# Shaping a nanobody against CheW

A patch of strands and loops on the chemotaxis protein CheW from Marinomonas poses a mixed chemical problem. Hydrophobic side chains lie among acidic ones and exposed backbone, so a binder must cover nonpolar surface without leaving polar groups buried and unpaired.

Target sequence: SLLMEATPEQEPTLEVEQVVEPTPTPKVAKTDPLPWAKGRFECLLFYVGGLKMAVPLVELGGIFQSGEEKITSIFGQPDWFIGVANVGDFNLRTVDTARWVMPNHYQGELKEHFKFVIQLDRSNWGVACEKVAEAITLEPSQVKWRNDRSKRPWLAGTVIDHMCAILDVQGFIELLDDPQNGFKGSLK

Starting nanobody: QVQLQESGGGLVQAGGSLRLSCTTSGLISSIAVVSWFRQAPGEEREFVGAIRLIYDTTDYADSVKGRFTISRDNAKNTFYLQMNSLKTEDTAVYYCAAGRRLLIGRVEYYDYWGQGTQVTVSS

Co-folded model of the target and the binder:
Amino acid sequence: SLLMEATPEQEPTLEVEQVVEPTPTPKVAKTDPLPWAKGRFECLLFYVGGLKMAVPLVELGGIFQSGEEKITSIFGQPDWFIGVANVGDFNLRTVDTARWVMPNHYQGELKEHFKFVIQLDRSNWGVACEKVAEAITLEPSQVKWRNDRSKRPWLAGTVIDHMCAILDVQGFIELLDDPQNGFKGSLK
Amino acid sequence: QVQLQESGGGLVQAGGSLRLSCTTSGLISSIAVVSWFRQAPGEEREFVGAIRLIYDTTDYADSVKGRFTISRDNAKNTFYLQMNSLKTEDTAVYYCAAGRRLLIGRVEYYDYWGQGTQVTVSS
């Protein structure tokens, strides 16, 4: 539940293929502390298929309510891609978040019922969710940080007392931008 | 885009009250925070207060806490700054700002700005 250790990110081929890993020099290594988590930080709480998630406010680009934009489907995209949402001056590539964070027992319900899209930092990616809750303030000591985020780059850690998974936004963007994960298109 | 227009500024005596309005239009569904800033002559813009629209939670600079209140009227797409117990040091041009992000306090966090309205507090 809270720790989400059983995500399908662990496809057999991906698990084996990660033995030979280049370390991204201009980015935070998957074993290094996240720079926004050095002291007290704020997160927005949200829900994906019953899973409570948190996103750091410093890496949140915007919140958009479903039903005020139209989602355009694109043929030939992976099953985790919902479509493109027009959010005024730009478009967001909308992600079926549950495919990444809740692979077991997930039957596509979020794709059909999401209410909000949360923009990841200043990227063109947005993650779908069912509910947005309050912002909370956390100390780094309240979080069980992942020592090595390589297997689930989207997961920064879990809040010790609240069964809440904290999103590694940049790690998630890297997954979504990786052509080996299936998205076909220009990435910005 | 989002357009912001302040109104309600003017001259008021110290100890008095004044209510500013910020009317919003355009693509307002993308806005997460509305904030008030002020700028006295020769100074940088200073954070006054903010409302986060997800739960209408408010936050204020220490210099105005307890005297200023932010509220909203969704039917009119308007935000208010109620200023009570005004002091001469509250004299400034007041600006309404809106941001798509939930960060507050720093000028660079806001995507849209109004043109400002003058508040003058006389002794």

All structures and outcomes here are computed, with a predicted interface score taking the place of an assay. Residues are numbered sequentially along each chain, not by an antibody scheme. Each mutant is compared with the parent, the best design so far.

At the start, the binder's CDR1 loop lies against target F64, E68 and G88, and CDR2 meets target E42 and the strand from V132 to E134. CDR3 covers a largely hydrophobic area that includes target L44, L57, V58 and I63.

## R52H

Binder R52, in CDR2, forms a salt bridge with target E42. With histidine in its place, the mutant comes out far behind in the prediction and has no reliable pose. Histidine is shorter and mostly neutral, so it probably cannot sustain the charge pair.

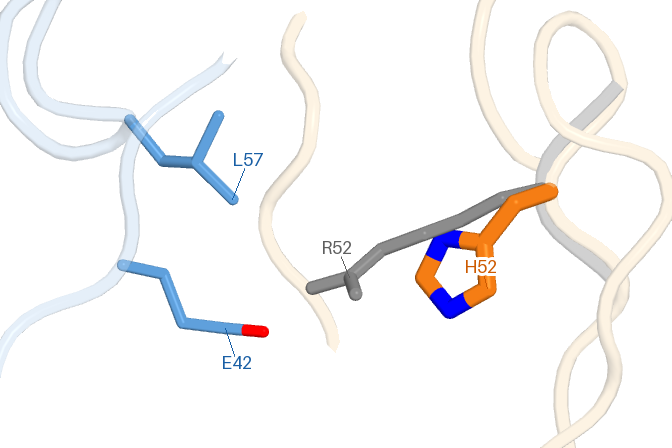
R52H is overlaid on the parent's pose near target E42 and L57, with the old side chain gray, the new one orange and target residues blue. Dashes in these pictures mark polar contacts in a single prediction; a bond that most other predictions lack is treated as absent in the text.

## V33A

This substitution trims V33, a CDR1 residue with no stable target contact. The result is a predicted loss. Alanine makes no stable contact either, and binder R101 gains a hydrogen bond to the backbone of target L60, so the contacts do not explain the loss. Valine may help support the binder's own loops.

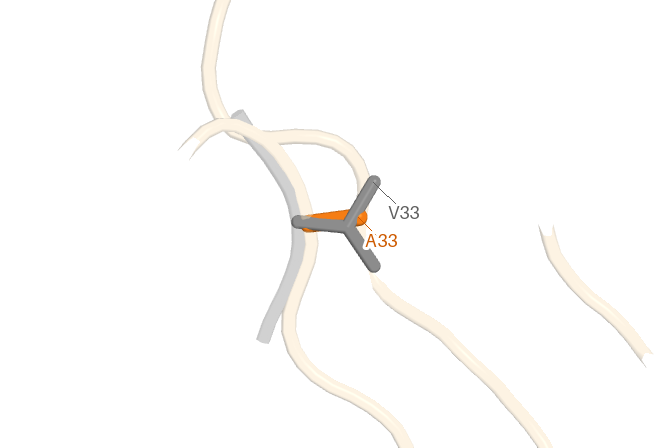
V33A is shown with no target residue near enough to draw.

## A32N

The neighbouring A32, also without a lasting target contact, becomes asparagine. The predicted gain is large, and this mutant becomes the parent.

N32 hydrogen-bonds to the backbone of target I63. The pose shifts: binder Q1 gains a backbone hydrogen bond to target D89, while binder S29 loses its bond to target E68 and binder I54 eases away from target V132. The amide likely helps by pairing with a strand backbone group, which alanine's methyl cannot do.

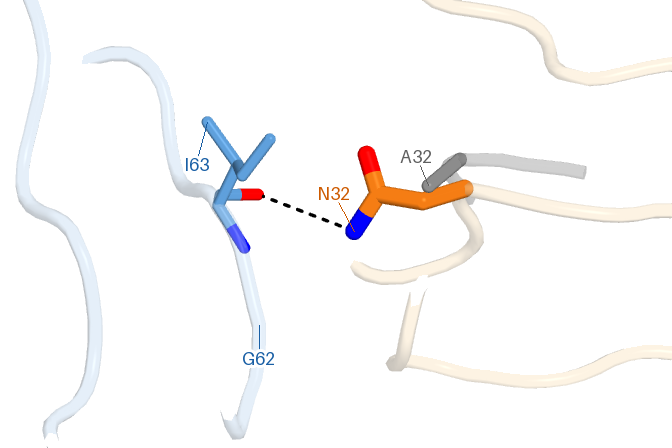
A32N is shown beside target G62 and I63.

## L102W

In CDR3, L102 nestles against target L44, L57 and I63. Tryptophan here is inferior by the score.

W102 keeps target L44 and I63, trades L57 for L60, and makes a backbone-to-backbone hydrogen bond with G61. The binder shifts, gaining contacts through S29 and N32 but losing its R52 salt bridge and the contact of its S30 with target F64. Accommodating the large ring seems to cost more than it returns.

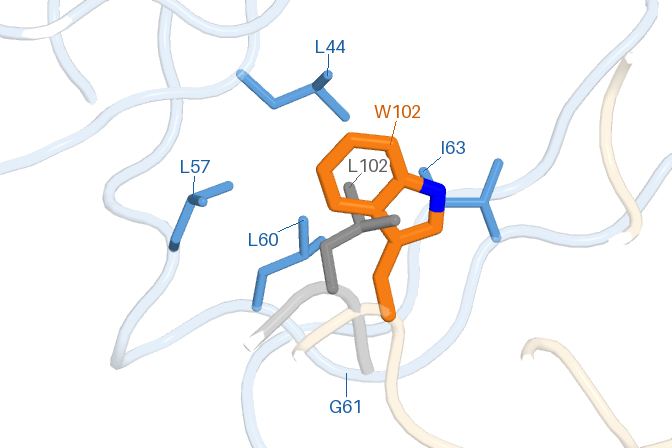
L102W is shown among target L44, L57, L60, G61 and I63.

## R52D

Aspartate replaces binder R52, the partner of target E42. A large predicted loss follows, and the binder cannot be placed with confidence. Two acids would likely repel, but since histidine also fares badly, the common cause is probably the removal of a long, positive side chain.

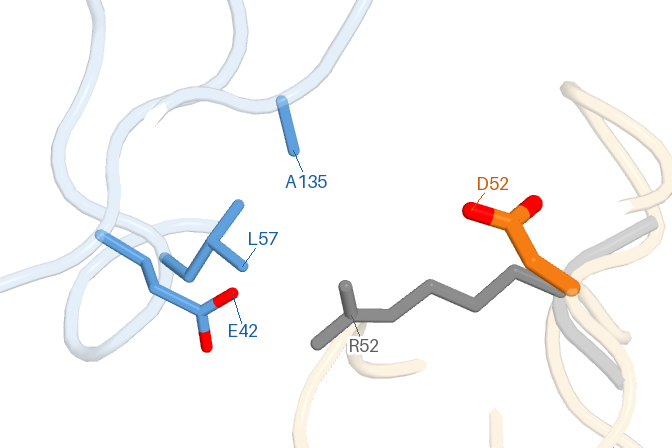
R52D is overlaid on the parent's pose near target E42, L57 and A135.

## L103M

CDR3 residue L103, which rests against target L57 and V58, becomes methionine. The mutant comes out behind in the prediction. M103 touches the same residues, while a shifted pose restores binder I54 against target V132 and breaks binder Q1's backbone bond to target D89. The contacts give no clear cause, though branched leucine may fit better than flexible methionine.

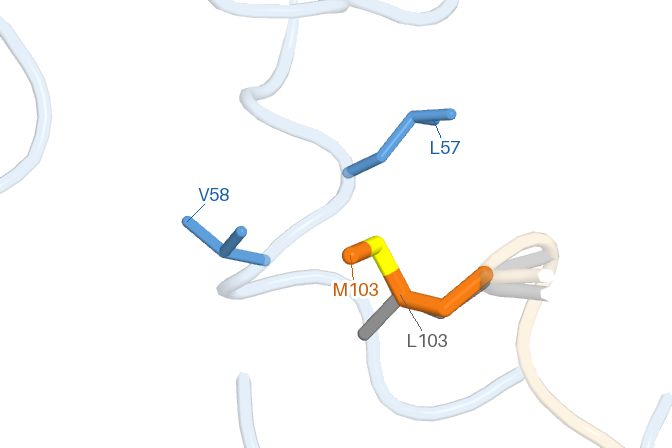
L103M is shown against target L57 and V58.

## L27R

L27 in CDR1 lies over target G88. Changing it to arginine leaves the score about level, and leucine stays. R27 still covers G88 and adds a hydrogen bond to target N86, while binder I54 and Y55 settle against target V132. The new bond may do little more than replace bonds to water.

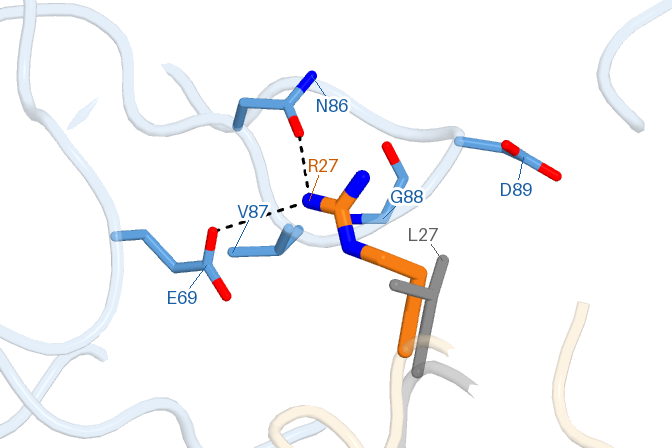
L27R is shown near target E69, N86, V87, G88 and D89.

## R101F

Binder R101, in CDR3, contacts target G61 and sits near the like charge of target R122. Phenylalanine at this position is far inferior by the score and yields no dependable pose. Removing an apparent repulsion evidently does not make up for what arginine supplies, perhaps flexibility or polarity.

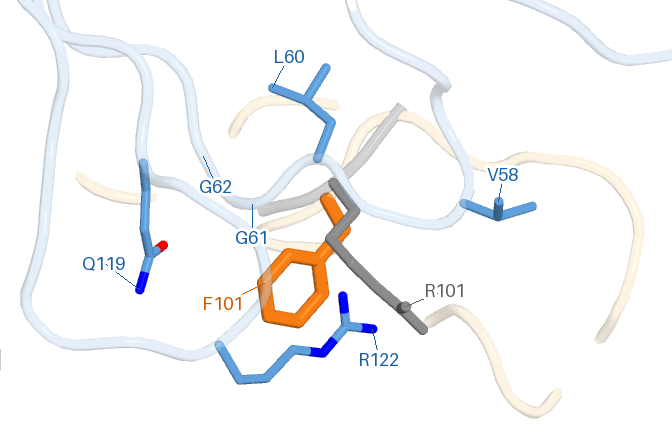
R101F is shown with target V58, L60, G61, G62, Q119 and R122.

## I54R

Arginine replaces I54, a CDR2 residue that only grazes target V132 in the parent. The mutant falls far behind in the prediction, and its placement is uncertain. A long, charged side chain plausibly fits poorly in this mostly hydrophobic neighbourhood, however light the original contact.

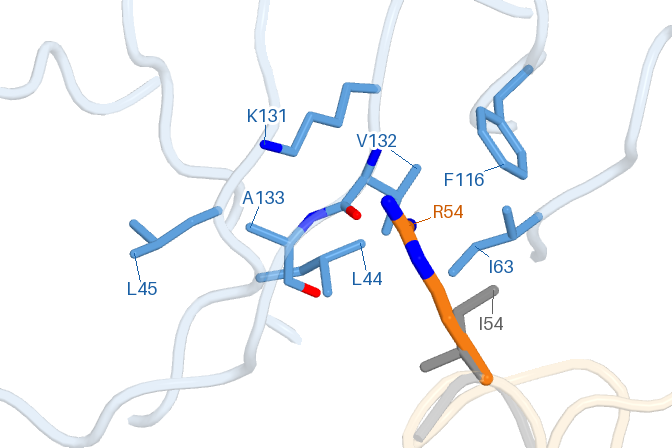
I54R is overlaid on the parent's pose among target residues including L44, I63, F116 and V132.

## N32F

Binder N32, hydrogen-bonded to the backbone of target I63, becomes phenylalanine. The predicted loss is large, and no trustworthy pose emerges. The ring cannot make the amide's bond and may also be too bulky so close to the strand.

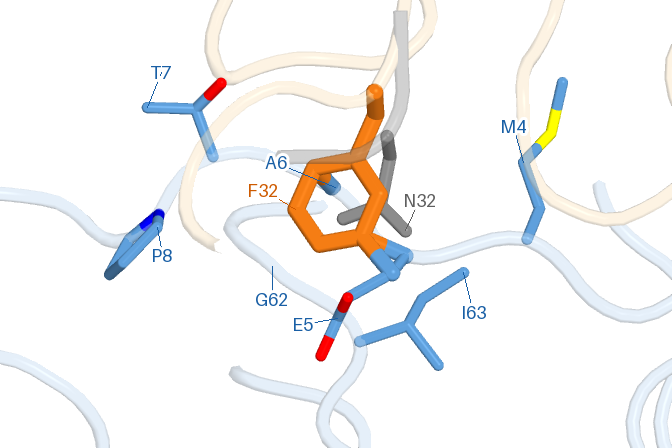
N32F is shown with target G62, I63 and the stretch from M4 to P8.

## R101Y

Tyrosine now takes the place of binder R101 against target G61. This mutant is also far inferior by the score, with no settled pose. A hydroxyl does not rescue the ring, which suggests that the position needs arginine's shape or charge more than polarity alone.

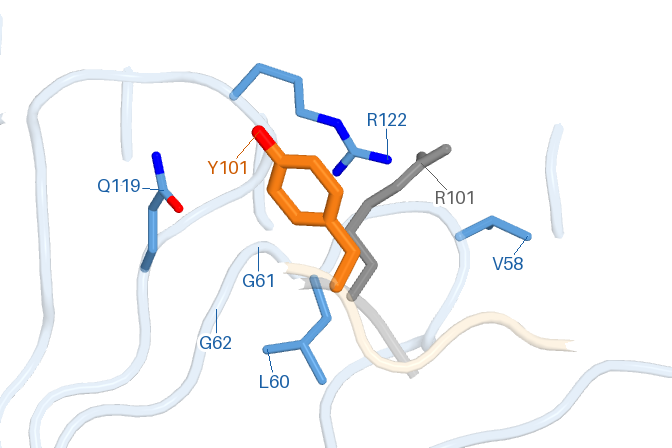
R101Y is shown with target V58, L60, G61, G62, Q119 and R122.

## Y112F

This substitution removes the hydroxyl from CDR3 residue Y112, which just brushes target D89. The prediction is essentially unchanged, and tyrosine is kept. F112 has no stable target contact; elsewhere, binder N32 gains packing against target I63 and binder Q1 loses its backbone bond to D89. The hydroxyl appears to contribute little.

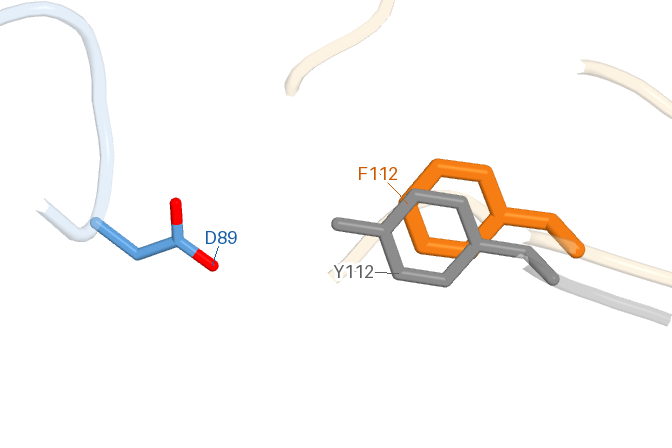
Y112F is shown near target D89.

## S30I

S30 in CDR1, which touches target F64, becomes isoleucine. The mutant comes out ahead in the prediction, and S30I joins A32N in the parent.

I30 contacts the same ring. The pose adjusts, and binder Q1 exchanges its backbone bond to target D89 for a packing contact. A branched hydrocarbon probably covers the aromatic surface better than small, polar serine does.

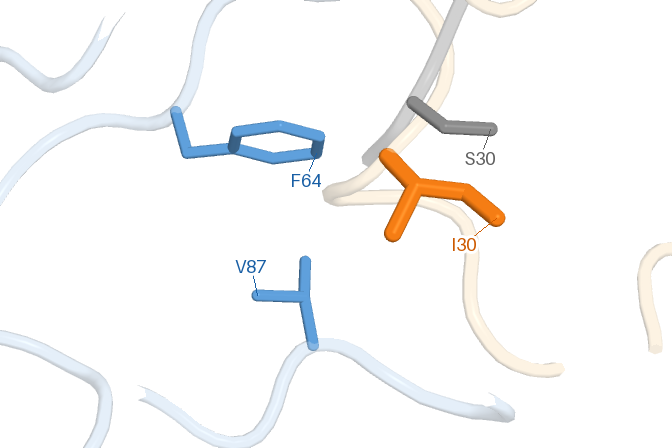
S30I is shown beside target F64 and V87.

## R106N

Asparagine replaces R106, a CDR3 residue with no persistent target contact. Mutant and parent roughly tie, so arginine remains. N106 finds no steady partner either, although the pose shifts and binder Q1 loses its packing against target D89. This position seems to lie outside the working interface.

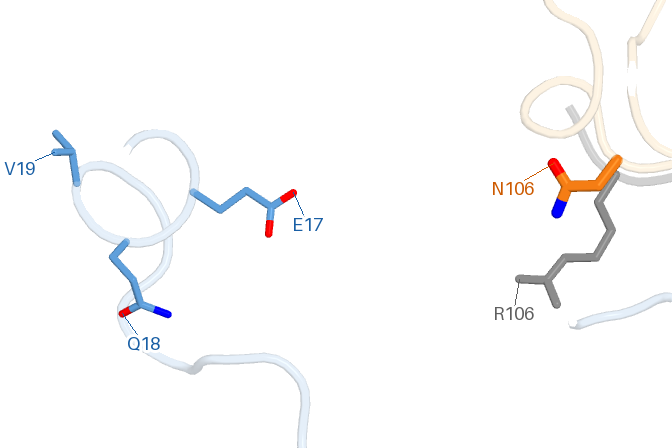
R106N is shown with target E17, Q18 and V19.

## Y55I

In CDR2, Y55 hydrogen-bonds to the backbone of target V132 and lies against A133 and E134. Isoleucine here is superior by the score and is carried forward.

I55 gives up the hydrogen bond but contacts target L44, V132, A133 and E134. As the pose shifts, binder L27 replaces Q1 against target D89, binder N32 packs against target I63, and binder L102 leaves target L44. A compact hydrophobic side chain probably fits these strands well enough to outweigh the lost bond.

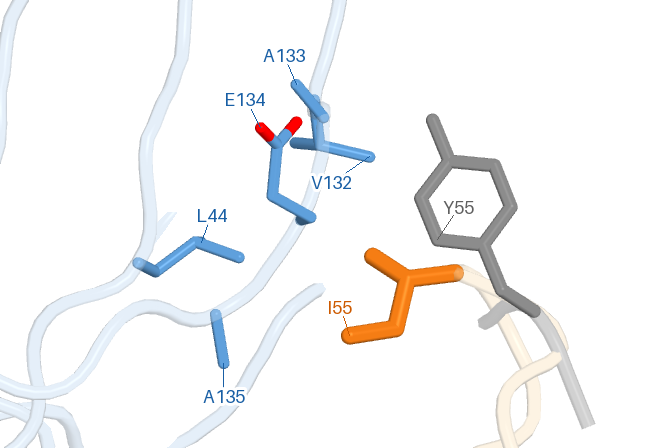
Y55I is shown with target L44, V132, A133, E134 and A135.

## A32N/S30I/Y55I

The best design combines these substitutions. It comes out far ahead of the start in the prediction, with a confidently modelled interface.

Final sequence: QVQLQESGGGLVQAGGSLRLSCTTSGLISIINVVSWFRQAPGEEREFVGAIRLIIDTTDYADSVKGRFTISRDNAKNTFYLQMNSLKTEDTAVYYCAAGRRLLIGRVEYYDYWGQGTQVTVSS

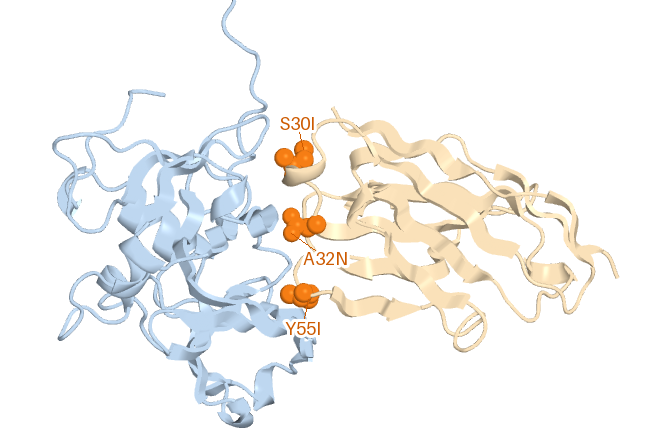
The whole final complex shows the target in pale blue and the binder in pale orange, with the A32N/S30I/Y55I side chains as orange spheres.

## What this target wants from a binder

The predictions favor branched aliphatic side chains over the hydrophobic surface. On the binder, I30 covers target F64, I54 meets target I63 and F116, and I55 spans target L44 and V132 to E134. Binder L102 and L103 together cover target L57, V58 and I63.

They also favor well-placed polar residues on the binder: N32 for the backbone of target I63, R52 for target E42, and R101 against target G61. Binder R100 forms a salt bridge with target D89 in the final model, though no mutant tests it.

The changes to avoid, by these predictions, are aromatic rings at binder positions 32, 101 and 102, arginine at 54, and loss of the positive charge at 52. Valine is preferred to alanine at 33, and leucine to methionine at 103, while the substitutions tried at 27, 106 and 112 make little difference. An added hydrogen bond does not guarantee a predicted gain, and a side chain's size and shape appear to matter as much.